The target is the ATP-binding protein of an ABC transporter from Thermotogales.

Target sequence: MMLKVENLKKFYGEKPAVDGISFEVEKGEVFAILGPNGAGKTTTLKCIVGLRKISSGKIELEGTFTYLPEEKKLYPYLKVREIVSLFKRIGKNFHEERSLKMLERYGIDPNEKIVNLSHGMRTILYLSLVLAEDVDLYILDEPTWGLDPIVRSEILEHIRSLTYRKLARKHIPFMGS

Starting binder: VVVVMSVPPDVDAESSSDEEILEAARELVEELEEALGDDVNVRALMRLGPRGRIYGARFRRRR

In silico complex, binder last:
Amino acid sequence: MMLKVENLKKFYGEKPAVDGISFEVEKGEVFAILGPNGAGKTTTLKCIVGLRKISSGKIELEGTFTYLPEEKKLYPYLKVREIVSLFKRIGKNFHEERSLKMLERYGIDPNEKIVNLSHGMRTILYLSLVLAEDVDLYILDEPTWGLDPIVRSEILEHIRSLTYRKLARKHIPFMGS
Amino acid sequence: VVVVMSVPPDVDAESSSDEEILEAARELVEELEEALGDDVNVRALMRLGPRGRIYGARFRRRR
């Protein structure tokens, strides 16, 4: 078991954002939360990653994770190459070559400011950063929203491939007992 | 490795009936199953609102 969510509730004052959700996710699974806007999808994901404090319930998460937020507005005045360089420093086992390959595939100019990218190109940029990290759990908020059907299909294939990828195992020298 | 993702149906909940939302969700599940293939264990949970009763669809492959 990788993630367990038990009767999660989140209220903003008297307004419920999530009034009960329970599920478990095992290794090798892709778990999708489906629903219209206002169904509590984003709030649930933010609670799981610790960006929102739950009102009640329980969340158990094992291992490392990364998070693709719904809003792709971070660092709007950086150039594309600059946010890639930032993730090389702060990312969780970040593989720059995978990120750059994805940017090249989708024609994203590394010299362009992020604020000048189309919404779809910004989505692809942030996906390229998140999918290039080696973590146990990928938490992705609307990862294909606003993409044309061909690109959306390719992104879903990238997501599928994550379930086969073994984490790069850090070799920790064994000192003997 | 685990992937948890949110996916909206291709309809506006404010202007759509429950039946239209559920059909869009069914189409989305079919897309996910097609893209994710036979060799991935895909599960989905459908919600209609914040109190929204969970339509706990388990989208597992037949064996």

Every structure and outcome here is computed, and nothing rests on binding measurements.

## Round 1: S6I/R47M

The binder's Ser6 hydrogen-bonds to the target's Asp141 and Glu142, and its Arg47 to the backbone of Gly20 and Ala39. Predicted binding is about the same, so the starting design remains the parent. Ile6 reaches the target's Leu45 and Met47 its Ile33, perhaps offsetting the lost side-chain hydrogen bonds.

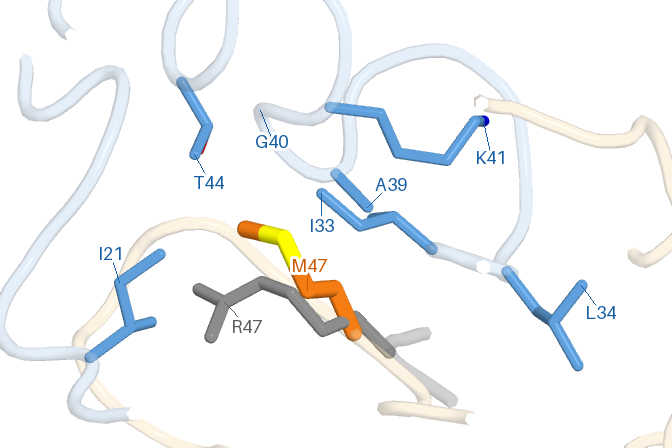
R47M near the target's Ile21, Ile33 and Lys41, with the old side chain gray, the new one orange and target residues blue. Each close-up shows one of several predicted models, with close polar atoms joined by dashes; the description keeps to bonds found in a majority of the models.

## Round 2: V7Q

Val7, in the binder's first strand, rests against the target's Leu34. Glutamine is predicted to bind about equally well and is not kept. It preserves that contact and adds a hydrogen bond to Thr144, which may only repay the cost of shedding water.

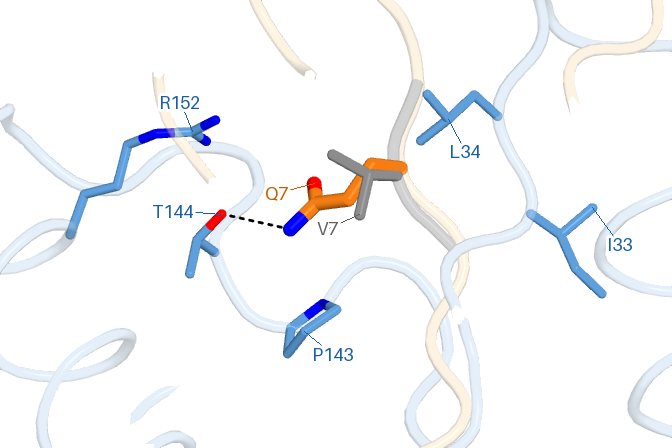
V7Q with the target's Leu34 and Thr144.

## Round 3: V2E/I54H

The binder's Val2 touches the target's Met2, Val25, Lys27 and Leu137, while its Ile54 grazes Gly20. The pair makes no real difference to predicted binding and is dropped. His54 has no lasting contact, and Glu2 retains the backbone bonds to the target's Asp136 and Tyr138, which probably matter more than the side chain.

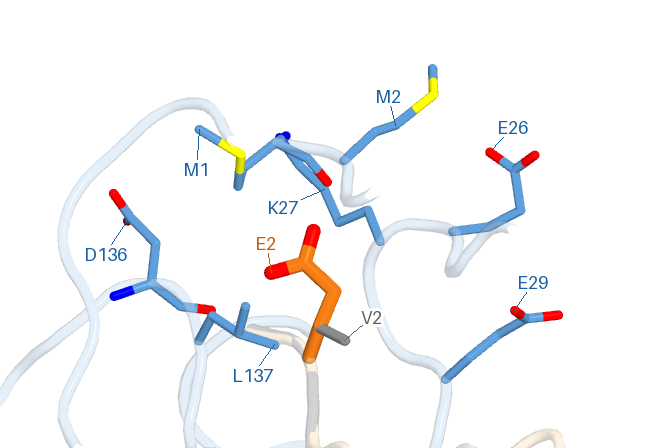
V2E near the target's Met2, Glu26 and Lys27.

## Round 4: L45I

The binder's loop residue Leu45 lies against the target's Ile21 and Phe31. With isoleucine, predicted binding is essentially unchanged, and the parent stays. The isomer holds both contacts and adds Ile33, so this hydrophobic patch seems to accept either shape.

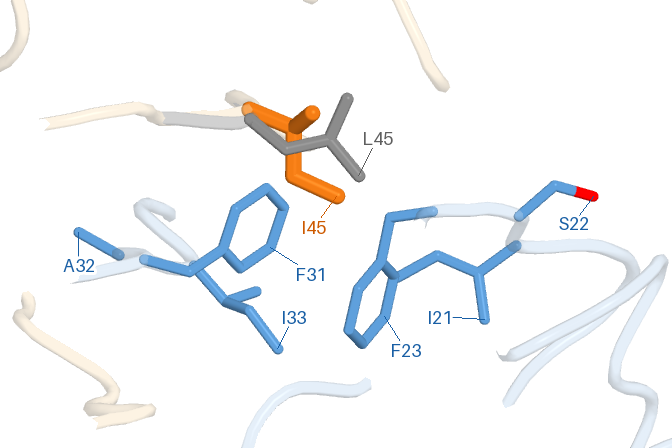
L45I beside the target's Ile21, Phe31 and Ile33.

## Round 5: V2A/G37W

The binder's Val2 again faces the target's Met2, Val25, Lys27 and Leu137, and Gly37, just past the binder's helix, only brushes Arg160. This variant is predicted to bind better and becomes the parent.

Ala2 keeps its backbone bonds and the Met2 contact, while Trp37 lies against the target's Arg160 and Thr163. The binder's later segment also rearranges, with Phe59 replacing Asn41 as backbone partner of the target's Val30. Added buried surface or this new pairing could explain the gain, but neither change can be credited alone.

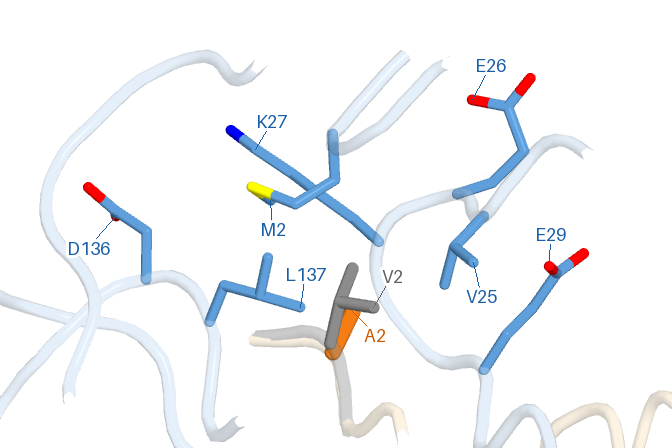
V2A near the target's Met2, Val25 and Leu137.

## Round 6: V7A

In the new parent, the binder's Val7 still leans on the target's Leu34. Alanine is predicted to bind worse and is discarded. The backbone stays paired, but the Leu34 contact goes. Since glutamine was tolerated earlier, reach probably counts for more here than hydrophobicity.

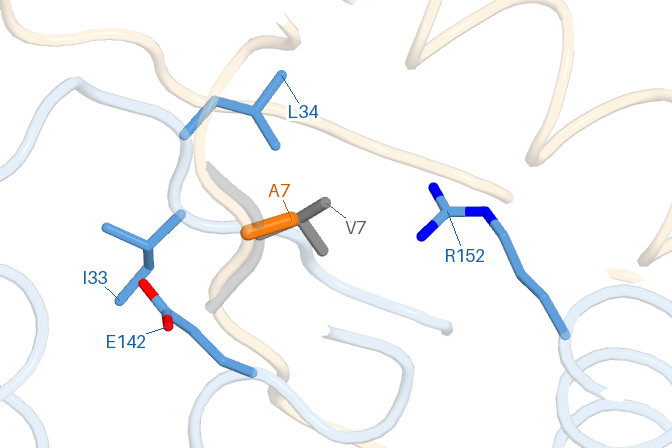
V7A with the target's Ile33 and Leu34.

## Round 7: F59Y

Phe59, in the binder's second strand, meets the target's Val30 through both backbone and side chain. The tyrosine variant is predicted to bind far worse, leaving the parent in place. Tyr59 loses its hold on the target, and the binder's Asn41 returns to Val30. The hydroxyl may be unwelcome where the ring sat, undoing the strand pairing.

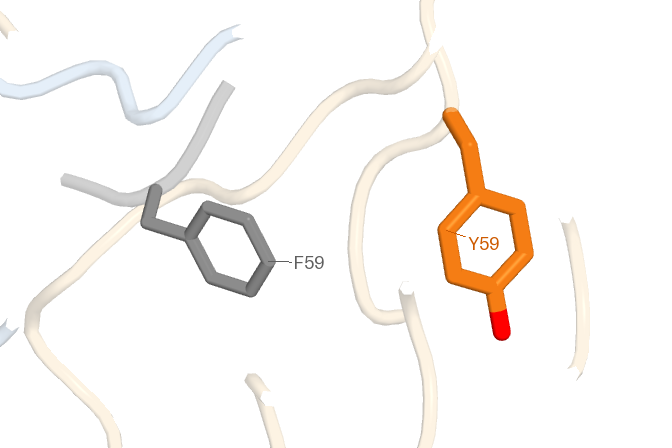
F59Y, with the old binder laid onto the new pose and no target residue close enough to draw.

## Round 8: M5Y

The binder's Met5 sits among the target's Val30, Ala32, Leu140, Pro143, Leu156 and Ile159. Tyrosine is predicted to bind much like the parent and is not adopted. It keeps those neighbours except Ile159, suggesting that this hydrophobic pocket has room for a ring.

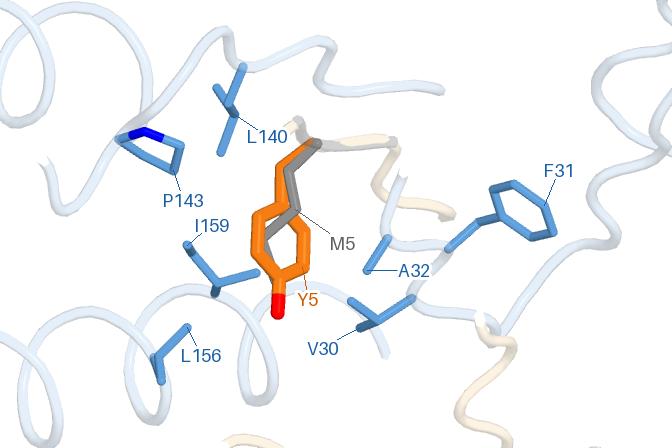
M5Y among the target's Val30, Leu140, Pro143 and Leu156.

## Round 9: V4L

Val4, on the opposite face of the binder's first strand, touches the target's Val25 and Ile33. Leucine is predicted to bind worse, so valine stays. Leu4 reaches further, to the target's Phe23, Phe31, Leu45 and Ile139, but those extra contacts may amount to crowding. Leucine also favors strands less than valine does.

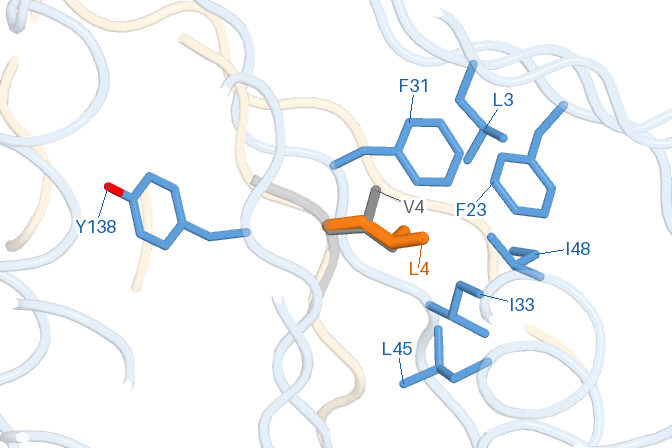
V4L near the target's Phe23, Phe31 and Ile33.

## Round 10: I54P

The binder's Ile54 now lies against the target's Ile21, Ala39 and Gly40. With proline the design is predicted to bind worse and is set aside. Only the Ile21 contact survives, and the binder's neighbouring Tyr55 loses its backbone bond to the target's Leu34. The rigid ring probably distorts the entry into the second strand.

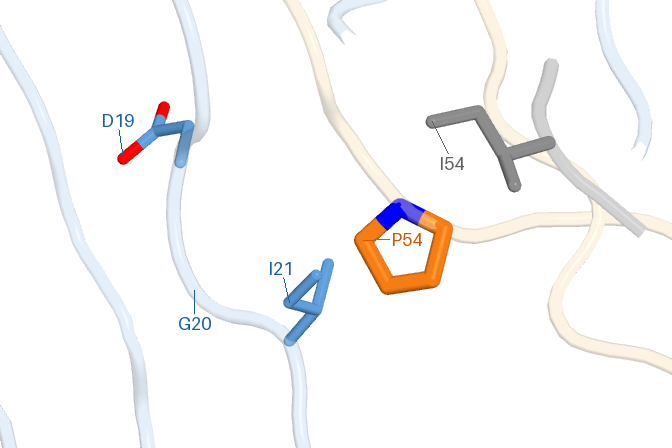
I54P near the target's Gly20 and Ile21, with the old binder laid onto the new pose.

## Round 11: V4W

Tryptophan replaces the binder's Val4, between the target's Val25 and Ile33. It is predicted to bind far worse and is rejected. No reliable bound structure emerges, so its contacts cannot be read, but alongside leucine it points to a site with little spare room.

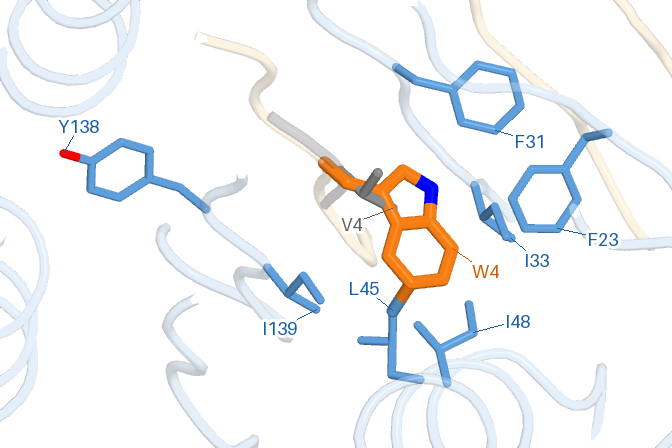
V4W with the target's Phe23, Phe31 and Ile33.

## Round 12: M5Q

This change returns to the binder's Met5, in the pocket lined by the target's Leu140, Leu156 and Ile159. Glutamine is predicted to bind far worse, and the parent stands. The binder cannot be placed with confidence. Glutamine is about methionine's size, so the likely trouble is burying a polar amide.

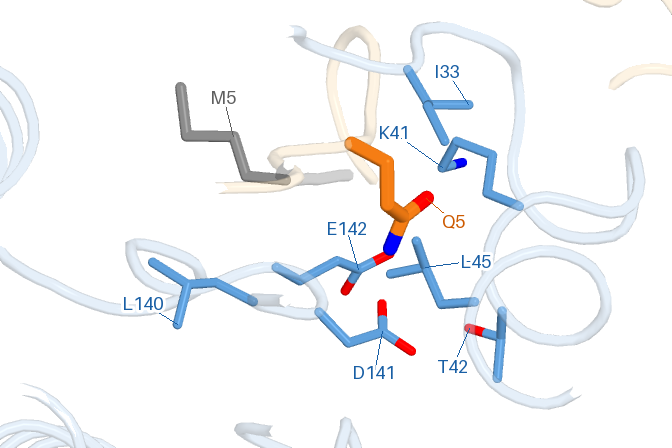
M5Q near the target's Ile33, Leu140 and Asp141, with the variant laid onto the earlier design's pose.

## Round 13: L32Q/R60L

Leu32, in the binder's helix, touches the target's Leu156, and the binder's Arg60 forms a salt bridge with Glu29. Together the changes are predicted to bind far worse, and neither is kept. Both new residues still touch those partners, but the salt bridge is gone and an amide now faces a hydrophobic side chain. Either could be responsible.

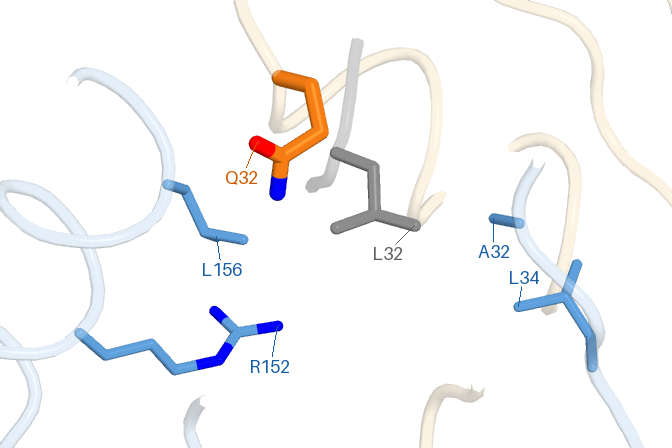
L32Q near the target's Leu34 and Leu156.

## Round 14: F59D

Aspartate replaces the binder's Phe59, which pairs with the target's Val30. This too is predicted to bind far worse and is dropped. Asp59 leaves the interface, the binder repositions, and its Asn41 again takes over. As with tyrosine, added polarity seems incompatible with the parent's strand arrangement.

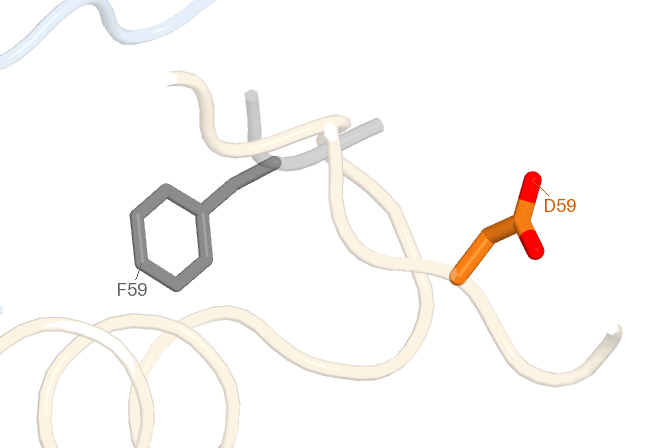
F59D, with the old binder laid onto the new pose and no target residue near enough to show.

## Round 15: V1A

The binder's Val1 touches the target's Tyr138 and Leu162 and is backbone-bonded to Gly28. Alanine is predicted to bind worse, so the parent is retained. Ala1 keeps Gly28 and Tyr138 and picks up Asp136, but loses Leu162 as the binder moves. Valine's bulk probably anchors this end of the strand.

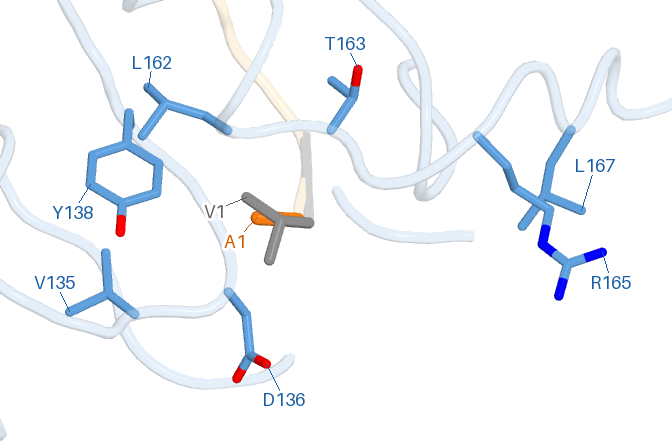
V1A with the target's Asp136, Tyr138 and Leu162.

## Round 16: M5G

Glycine replaces the binder's Met5, whose side chain spans the pocket from the target's Val30 to Leu156. The design is predicted to bind worse and goes no further. Only the backbone bonds to the target's Phe31 and Ile33 remain at this position, and the binder settles differently. An empty pocket apparently costs less than one holding glutamine.

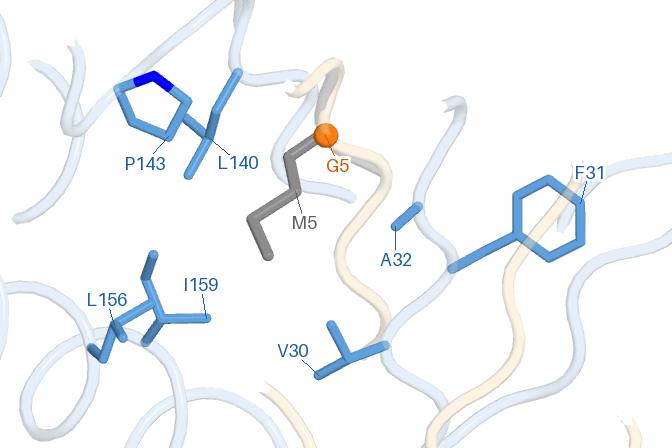
M5G with the target's Val30, Leu140 and Leu156.

## Round 17: P9L

Pro9, just beyond the binder's first strand, touches the target's Gly35 and Pro36. The leucine variant is predicted to bind far better and takes over as parent. Leu9 adds a contact with the target's Leu34 and a backbone hydrogen bond to Gly35. Proline has no backbone NH to donate, so replacing it probably extends the strand pairing while burying more hydrophobic surface.

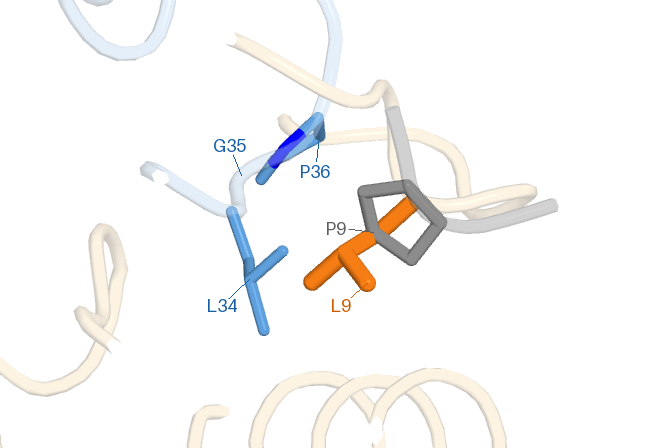
P9L with the target's Leu34, Gly35 and Pro36.

## Round 18: V40I

The binder's loop residue Val40 has no persistent target contact in this parent. Isoleucine leaves predicted binding about where it was and is not carried forward. It makes no lasting contact either, which likely explains the indifference.

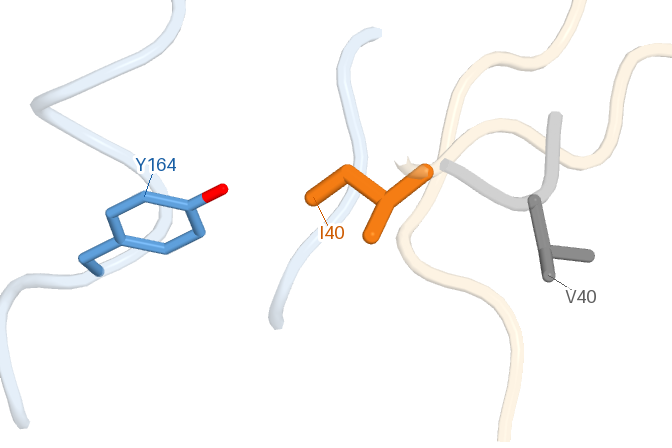
V40I near the target's Tyr164, with the old binder laid onto the new pose.

## What the target wants

The best design, V2A/P9L/G37W, is predicted to bind far better than the starting binder, with a confidently modelled interface.

Final binder: VAVVMSVPLDVDAESSSDEEILEAARELVEELEEALWDDVNVRALMRLGPRGRIYGARFRRRR

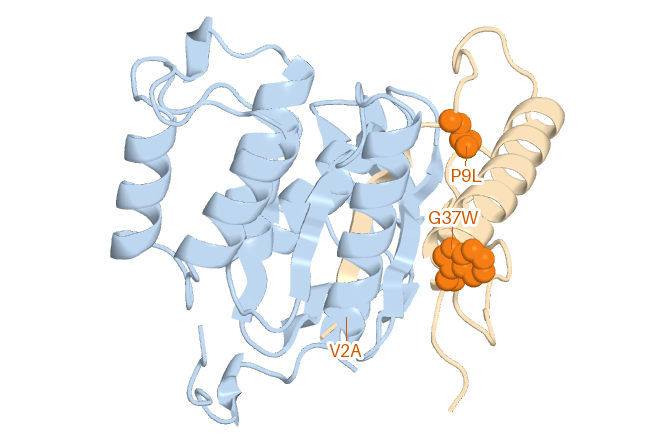
The final complex, with the target pale blue, the binder pale orange and side chains that differ from the start as orange spheres.

The predictions favor a binder that completes the target's sheet. Its first strand runs between the target's Gly28 to Gly35 and Asp136 to Glu142, and its second pairs with Val30 to Leu34.

Along the binder's first strand, they favor valine at position 1, compact valine at 4, methionine or tyrosine at 5, and a side chain at 7 long enough to reach the target's Leu34. Position 9 does best with leucine, offering both hydrophobic bulk and a backbone NH. Position 2 appears tolerant. Trp37 helped only as part of a pair and is not among the final contacts.

Elsewhere on the binder, the predictions favor keeping Ile54 and Phe59 and, on joint evidence only, Leu32 against the target's Leu156 and Arg60 against its Glu29. They disfavor enlarging position 4, trimming 1, 5 or 7, glutamine at 5, tyrosine or aspartate at 59, and proline at 9 or 54.